# Mutating a minibinder against an archaeal glycosyl transferase

An aspartate at the start of one of the target's strands is the most distinctive residue of this site. The starting binder meets it with both salt bridges and backbone hydrogen bonds, beside a largely hydrophobic surface. The target is a glycosyl transferase from Archaea, possibly a single domain of it, and the binder has 63 residues. Nothing here is measured: all structures and effects on binding are model predictions.

Target sequence: MKTLIIIPAYNEELTIGSVVALAKKYGDVLVVDDGSKDRTSEIAQKAGAIVIRHEVNKGKGAALKTGFGYALANGYDVIVTIDADGQHNPDEIPLLLKPILEGEADLVIGSRYLNIPLIIAEGA

Starting binder: QLLRQYPKIVFVDDLRSIDEILVLRILRERETPDGVIIFEAEDRNGREYTVEINFNTGTITIR

Here is the predicted structure of the unmutated complex.
């Protein structure tokens, strides 16, 4: 399966290099640089990411939309989204991919903040 | 057979480690004109969820 790891980034020059380097073990890495004013794009590219740069900051949603569009246009089978700030360990990606690779899931959400008791199991 | 308009998706929310994992199969998908992707999905126990990806706000809503 062809996997794209999408990293929306804005002014993350201090962390982006290591995040990209670790993530590349698990798929192609696309950094969507949402108008950074620091060296985010340069460092991401040197670390081996594909980089798409917005001219101005448009927000995380726009960066994700750009990344999803790239995945669709380039025939990727799996999208993984992670943050650029180094708070997430990219080596956890294989754990989340496993249900997808085994055919159990189409959508996996990993979160520390999942407030499951208030989530309505049956939508309206 | 499900239409595969979108790749299979792994979202990792803003975390240092993952405490909760939601593993879903997509039953139906659609996109609103204003850029919200809506999945109707179920877990392995058959519990149903509506998952919205809102590209205007950059948020995922699960209900």

The binder's first strand, K8 to V12, pairs with target strands on both sides, along I79 to T81 and D106 to G110. Its second strand, D19 to I26, also runs along target D106 to S111. Each round is compared with the working design, the best one so far. Mutations are always in the binder, and the residues they contact belong to the target.

## Round 1: I21→M + R25→E + R44→E

On the second strand, I21 rests on target L96, while R25 lies against E104 and hydrogen-bonds to the G103 backbone. Loop residue R44 has no lasting contact. Taken together, the mutations leave predicted affinity about as it is.

M21 still reaches L96, E25 sits near the like-charged D106, and E44 stays clear. The repulsion is apparently minor or offset. The starting binder remains the working design.

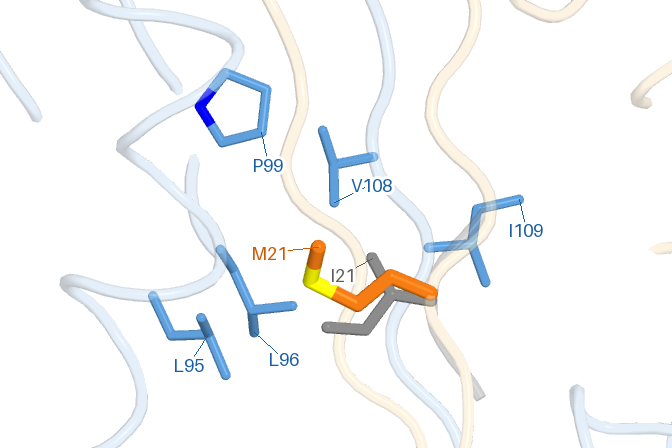
I21→M near target L95, L96 and P99, with the old side chain gray, the new one orange and target residues blue. Here and below, any dashes link polar atoms that lie close in one sampled model; the text counts only contacts that most of the models share.

## Round 2: I9→S + F39→Y + I62→L

I9, in the first strand, packs against target F68 and L107 and pairs with D106 and V108. F39 grazes L107, and I62 rests on I109. The set leaves an about equally good binder in the model.

S9 keeps only the backbone pairing, Y39 settles onto L107, and L62 brushes I109 and I116. The backbone may matter most at position 9, or Y39 may compensate. Nothing is kept.

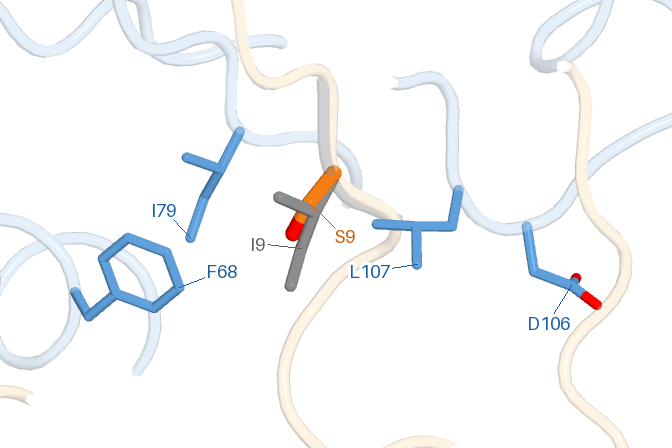
I9→S beside target F68, I79, D106 and L107.

## Round 3: R47→Q

R47, on the fourth strand, has no regular partner on the target. What R47→Q produces is essentially unaltered predicted binding.

Q47 hydrogen-bonds to target E122. A bond at the rim competes with water, which may be why it adds so little. The working design keeps R47.

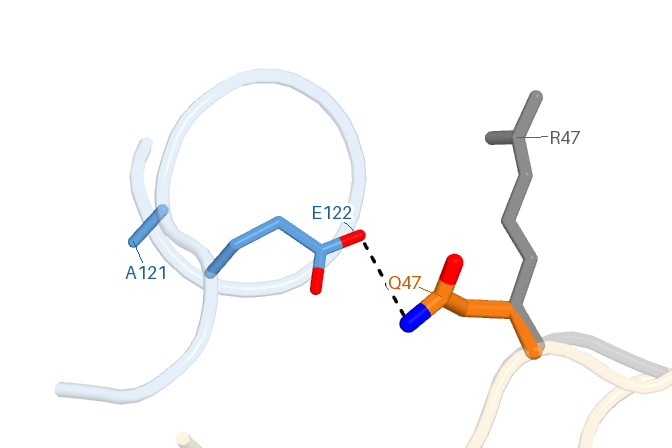
R47→Q with target A121 and E122.

## Round 4: D13→Q

D13 follows the first strand, pairing with the backbone of target G110 while touching and hydrogen-bonding to S111. D13→Q strengthens predicted binding to the target.

Q13 keeps the G110 bond and trades S111 for contact with A121. A neutral amide may be cheaper to bury here than a charged group. Q13 enters the working design.

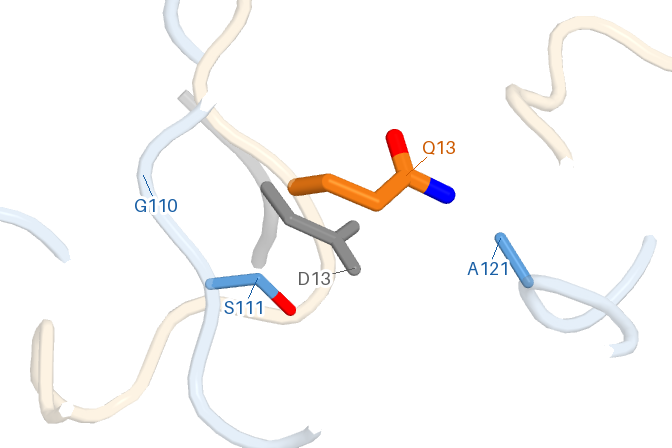
D13→Q among target G110, S111 and A121.

## Round 5: Y6→W + V10→I + G58→R

Loop residue Y6 lies on target F68 and L72. V10, midway along the first strand, pairs with I79 and T81 and packs against V80 and L96. G58 skims K60, G61 and L64. Incorporating the three is expected to reduce affinity sharply.

W6 keeps the same partners, I10 extends to L97 and I100, and R58 only grazes G61 and E122. These contacts do not explain the drop, though crowding at position 10 or 58 could. The set is discarded.

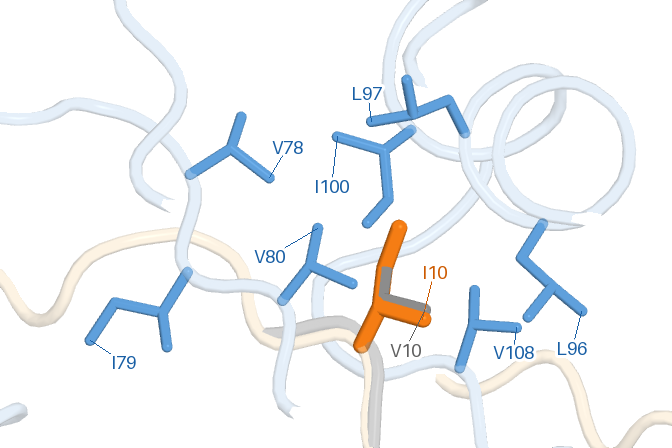
V10→I surrounded by target V80, L96, L97, I100 and V108.

## Round 6: P7→Q + L22→I + R44→M

P7, just before the first strand, nestles against target L72 and Y76 to I79. L22 pairs with I109 and touches L114, and R44 now forms a salt bridge with E104. Adding these mutations should make binding weaker, by the model's estimate.

Q7 bonds to the A71 backbone but retains only L72 from its old patch. I22 loses L114, and M44 makes no contact. Lost packing is a plausible cause, since round 1 tolerates replacing R44. The working design stands.

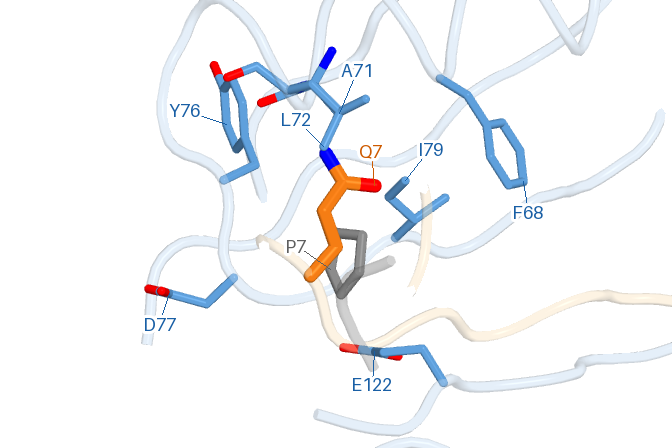
P7→Q near target A71, L72, Y76, D77 and I79.

## Round 7: R16→G

R16, in the loop between the first two strands, sits close to the like-charged target R112. With R16→G, computed affinity stays much as it is.

G16 removes that repulsion and forms a backbone hydrogen bond with Q87. Extra loop flexibility may cancel the benefit. The mutation is not adopted in this round.

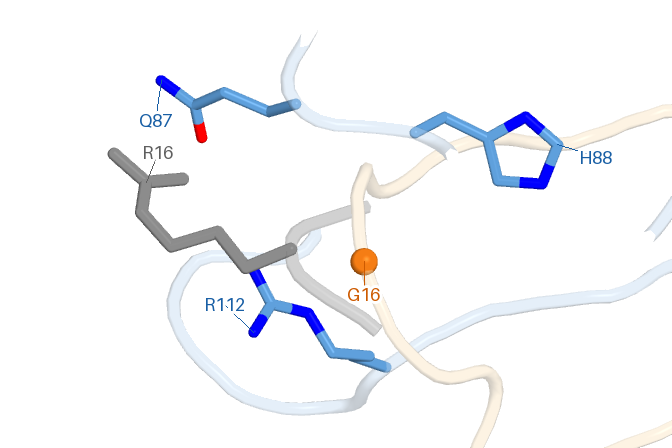
R16→G beside target Q87, H88 and R112.

## Round 8: K8→I + V10→N + F55→D

K8 forms a salt bridge with target D106, touches M1 and I100, and pairs with D77 and I79. V10 sits against V80 and L96, and loop residue F55 covers L64, K65 and F68. The combination leaves a much weaker binder, as predicted.

I8 loses the salt bridge and the D77 bond, and N10 loses its strand pairing. D55 gains a salt bridge with K65 but gives up L64 and F68. Polar groups probably suit these hydrophobic patches poorly, though no single mutation can be blamed. All are dropped.

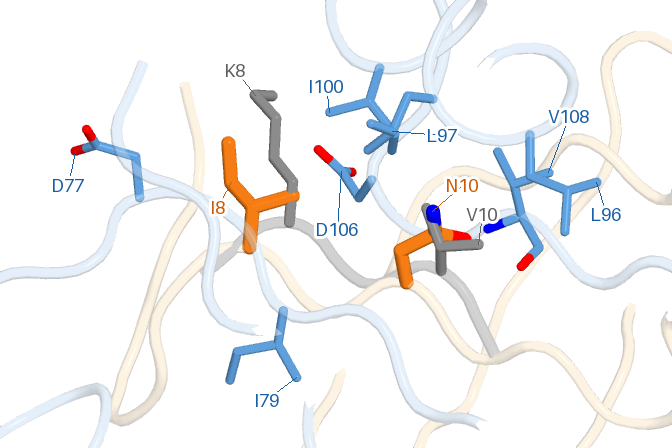
K8→I + V10→N with target D77, I79, L96, I100 and D106.

## Round 9: R44→K + I53→F + I60→T

R44 holds its salt bridge with target E104. I53, on the fourth strand, just reaches F68, and I60, on the fifth, brushes A121. What the set produces is virtually unchanged modelled binding.

F53 rests on L64, while K44 and T60 make no lasting contact. The E104 salt bridge looks dispensable. The working design is unchanged.

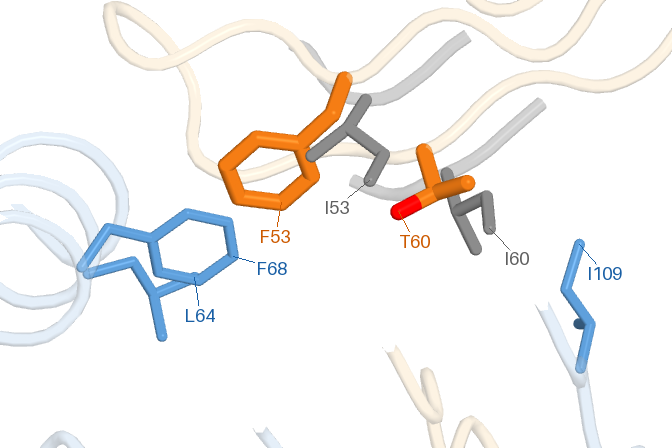
I53→F + I60→T near target L64, F68 and I109.

## Round 10: V12→P + E20→D + L22→E

V12 ends the first strand, pairing with target T81 and touching I82 and H88. E20 bonds to the backbones of S111 and N115, and both it and L22 lie on L114. These mutations weaken computed binding.

P12 packs against V80, T81, H88 and L96, but proline has no backbone NH, and the T81 bond disappears. D20 and E22 keep their pairing but lose L114, and binder Q13 lets go of G110. Frayed strand pairing is a likely cause. None is retained.

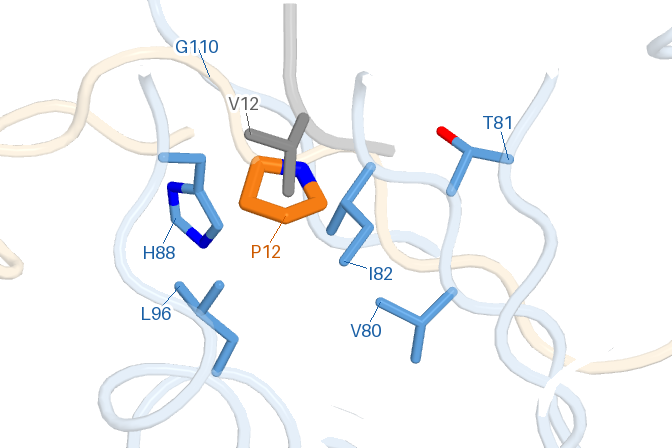
V12→P among target V80, T81, I82, H88 and L96.

## Round 11: F11→L + V12→F + E20→R

F11 touches target T81 and pairs with V108 and G110. V12 contacts I82 and H88, and E20 reaches L114 and N115. Incorporating this set is predicted to boost affinity.

L11 adds packing on L107 and I109. F12 keeps the T81 bond and fills a pocket lined by V80, I82, H88, E92, I93 and L96. R20 retains only its S111 pairing. Fuller hydrophobic burial probably accounts for the gain, although no mutation is tested alone. All three join the working design.

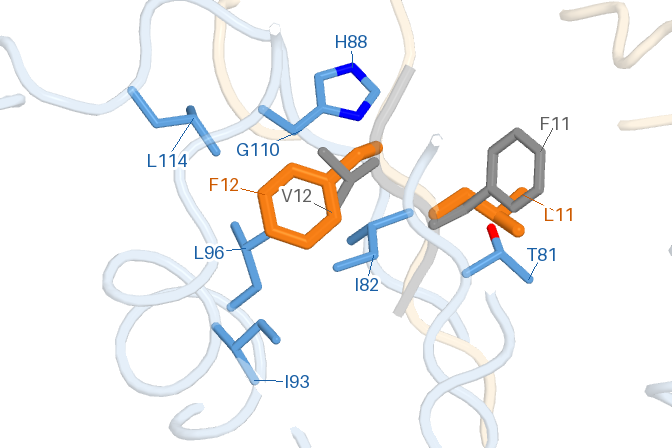
V12→F + F11→L with target T81, I82, H88, I93 and L96.

## Round 12: P7→A + L24→Q + G58→R

P7 rests on target D77 and I79. L24 pairs with D106 and L107 and packs on the latter, while G58 lies just off K60, G61 and L64. Adding these mutations should make predicted binding far weaker.

The model finds no reliable placement for the binder, so new contacts cannot be read. G58→R also features in the large drop of round 5, which casts suspicion on it without isolating it. The set is rejected.

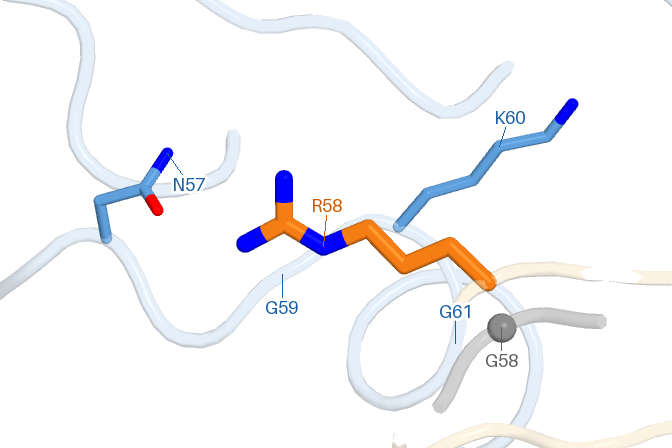
G58→R near target N57, G59, K60 and G61.

## Round 13: Y6→T + L22→I + F55→L

Y6 covers target F68 and L72, and L22 both pairs with and packs on I109. F55 bonds to the A62 backbone and spans L64, K65 and F68. Here the mutations weaken predicted affinity greatly.

T6 falls out of contact, I22 keeps only its pairing, and L55 loses L64. Smaller or differently branched side chains seem to leave hydrophobic surface uncovered. The working design stays as it is.

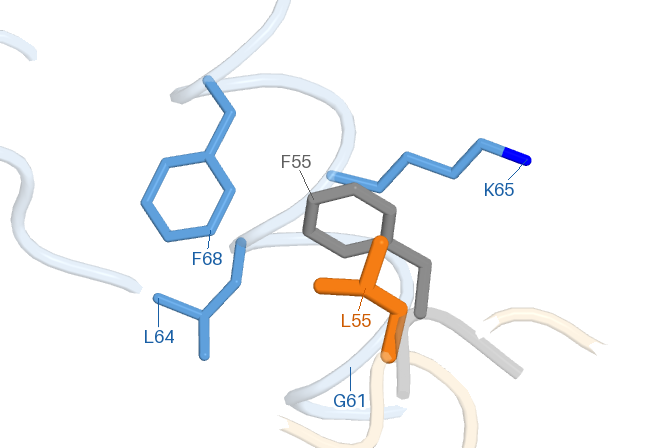
F55→L against target G61, L64, K65 and F68.

## Round 14: Q5→S + L11→M + L15→Y

Loop residue Q5 touches target L72. L11 packs against T81, L107 and I109, and L15, in the loop after it, also meets I109. The set leaves a weaker binder in the model.

S5 loses contact, M11 keeps only its backbone bonds, and Y15 merely grazes R112. All three give up packing, which probably underlies the decline. They are not carried forward.

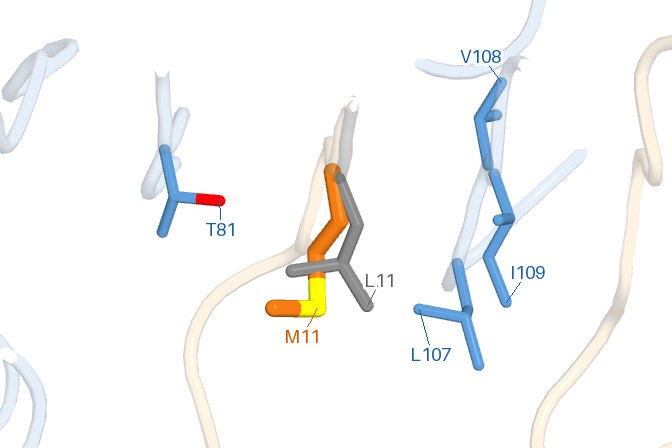
L11→M beside target T81, L107, V108 and I109.

## Round 15: I9→R + Q13→R + N45→H

I9 pairs with target D106 and V108 and rests on L107. Q13 bonds to the G110 backbone, and loop residue N45 is out of contact. What these mutations produce is much weaker predicted binding.

R9 and R13 keep their backbone bonds, R9 trades L107 for F68, and H45 stays clear. Binder I37 and F39 lose their packing on F68 and L107. Since serine is tolerated at position 9, buried charge or bulk seems likelier than loss of isoleucine to be the cause. Nothing is adopted.

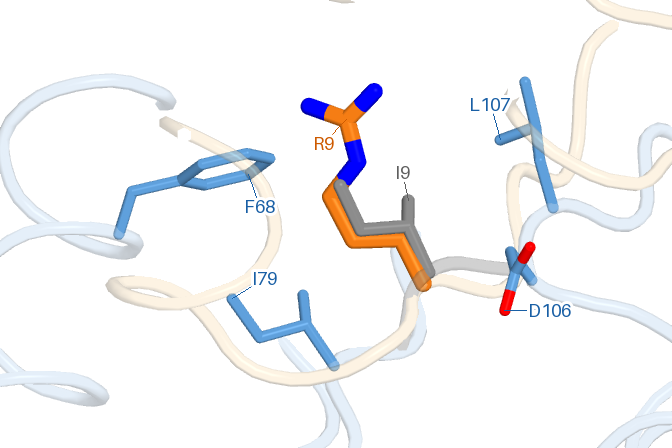
I9→R among target F68, I79, D106 and L107.

## Round 16: R25→H

R25 now only skirts target E104, A105 and D106. R25→H leaves modelled binding essentially unchanged.

H25 lies against E104 and hydrogen-bonds to its backbone. Together with round 1, this suggests an edge position that is indifferent to charge. R25 stays.

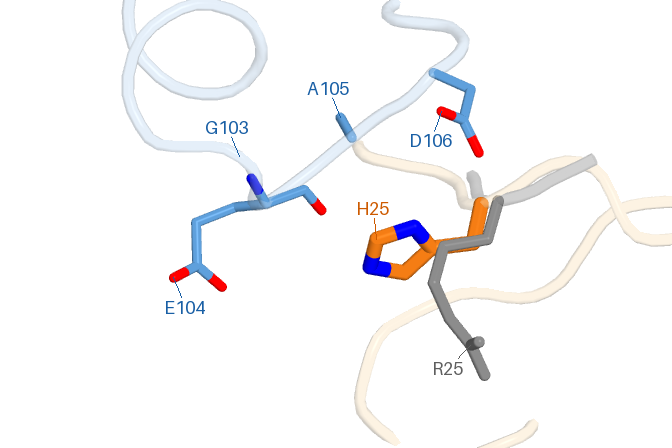
R25→H along target G103, E104, A105 and D106.

## Round 17: Y6→L + V10→R + R44→H

Y6 rests on target F68 and L72, V10 pairs with I79 and T81 beside V80 and L96, and R44 bridges to E104. Incorporating the set is computed to reduce affinity severely.

The binder shifts on the target. L6 and H44 lose contact, and R10 gives up its strand pairing and touches only I100. A long, charged side chain probably cannot fit the hydrophobic space that valine occupies. The set is discarded.

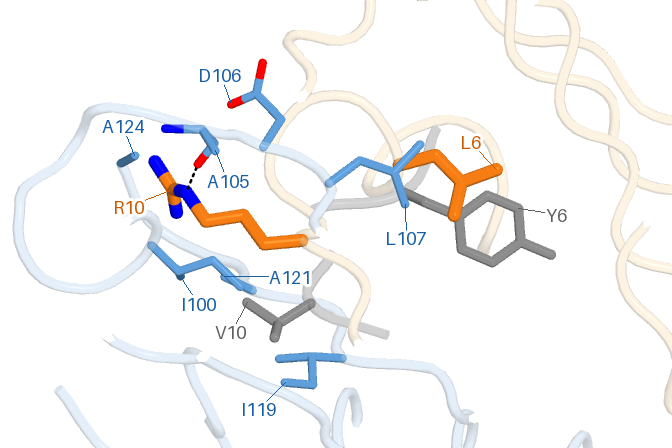
V10→R + Y6→L near target I100, D106 and L107, with the old binder overlaid on the new pose.

## Round 18: Q5→H + L22→G + I62→F

Q5 touches target L72, while L22 and the fifth strand's I62 both pack against I109. Adding these mutations should make modelled binding weaker.

H5 scarcely reaches L72, and G22 keeps only its backbone pairing. F62 contacts I109 and I116, but binder V51 loses I109. Glycine likely leaves a gap and destabilizes the strand. The working design is retained.

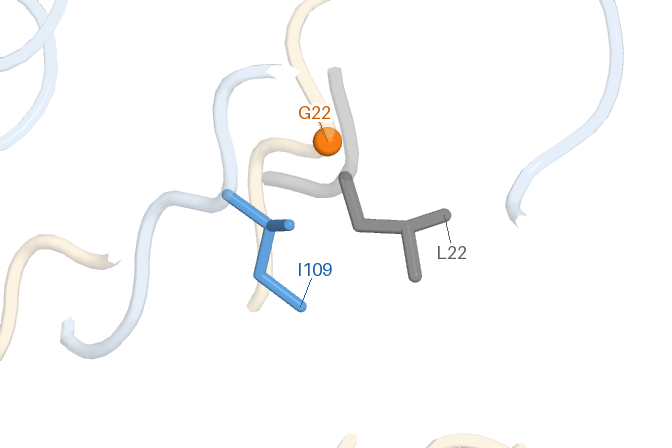
L22→G next to target I109.

## Round 19: L15→P + R16→G + I60→V

L15 leans on target I109, R16 sits near the like-charged R112, and I60 has no regular partner. These mutations improve predicted affinity.

P15 rests on Q87, G16 bonds to the Q87 backbone, and V60 stays out of contact. Binder D14 gains hydrogen bonds to H88 and S111. R16→G alone makes little difference in round 7, so proline may help by fixing the loop's shape, though it is not tested alone. All three are carried forward.

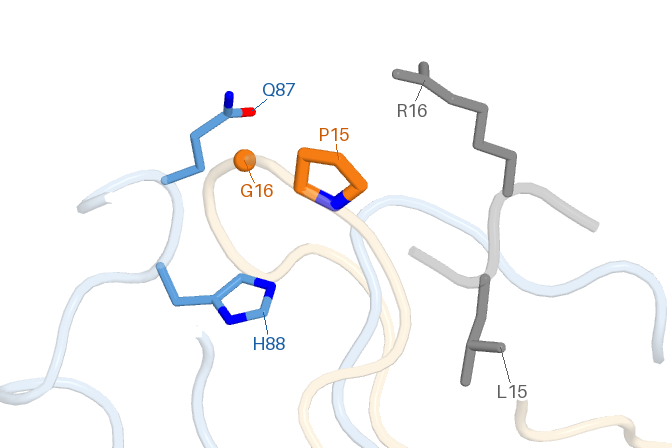
L15→P + R16→G beside target Q87 and H88, with the old binder overlaid on the new pose.

## The final design

The best design carries F11→L + V12→F + D13→Q + L15→P + R16→G + E20→R + I60→V. It is predicted to bind far better than the starting binder, and its modelled interface is confident.

Final binder: QLLRQYPKIVLFQDPGSIDRILVLRILRERETPDGVIIFEAEDRNGREYTVEINFNTGTVTIR

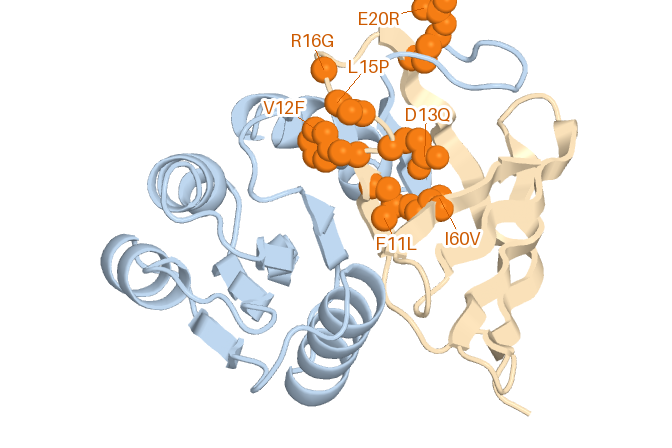
The whole final complex, with the target pale blue, the binder pale orange and side chains that differ from the start as orange spheres.

## What this target wants

The predictions favor intact strand pairing, with binder positions 8 to 13 running between target I79 to T81 and D106 to G110, and positions 19 to 26 alongside D106 to S111. Along the first strand they favor lysine at 8 for target D106, a small hydrophobic valine at 10, leucine at 11, and phenylalanine at 12 in the pocket by H88, I93 and L96. The following loop does best with neutral glutamine at 13 and a proline-glycine turn at 15 and 16 against target Q87.

Around this core, the best-predicted designs keep Y6 and F55 over target F68, P7 by I79, L22 on I109, L24 on L107, and glycine at 58. Binder positions 25, 44 and 47 appear tolerant, and new polar contacts there add little.

The predictions disfavor sets that put arginine at 9, 13 or 58, larger or polar residues at 10, or proline at 12, and those that replace Y6, P7, L22 or F55. These warnings come from combined mutations, so each one is an inference.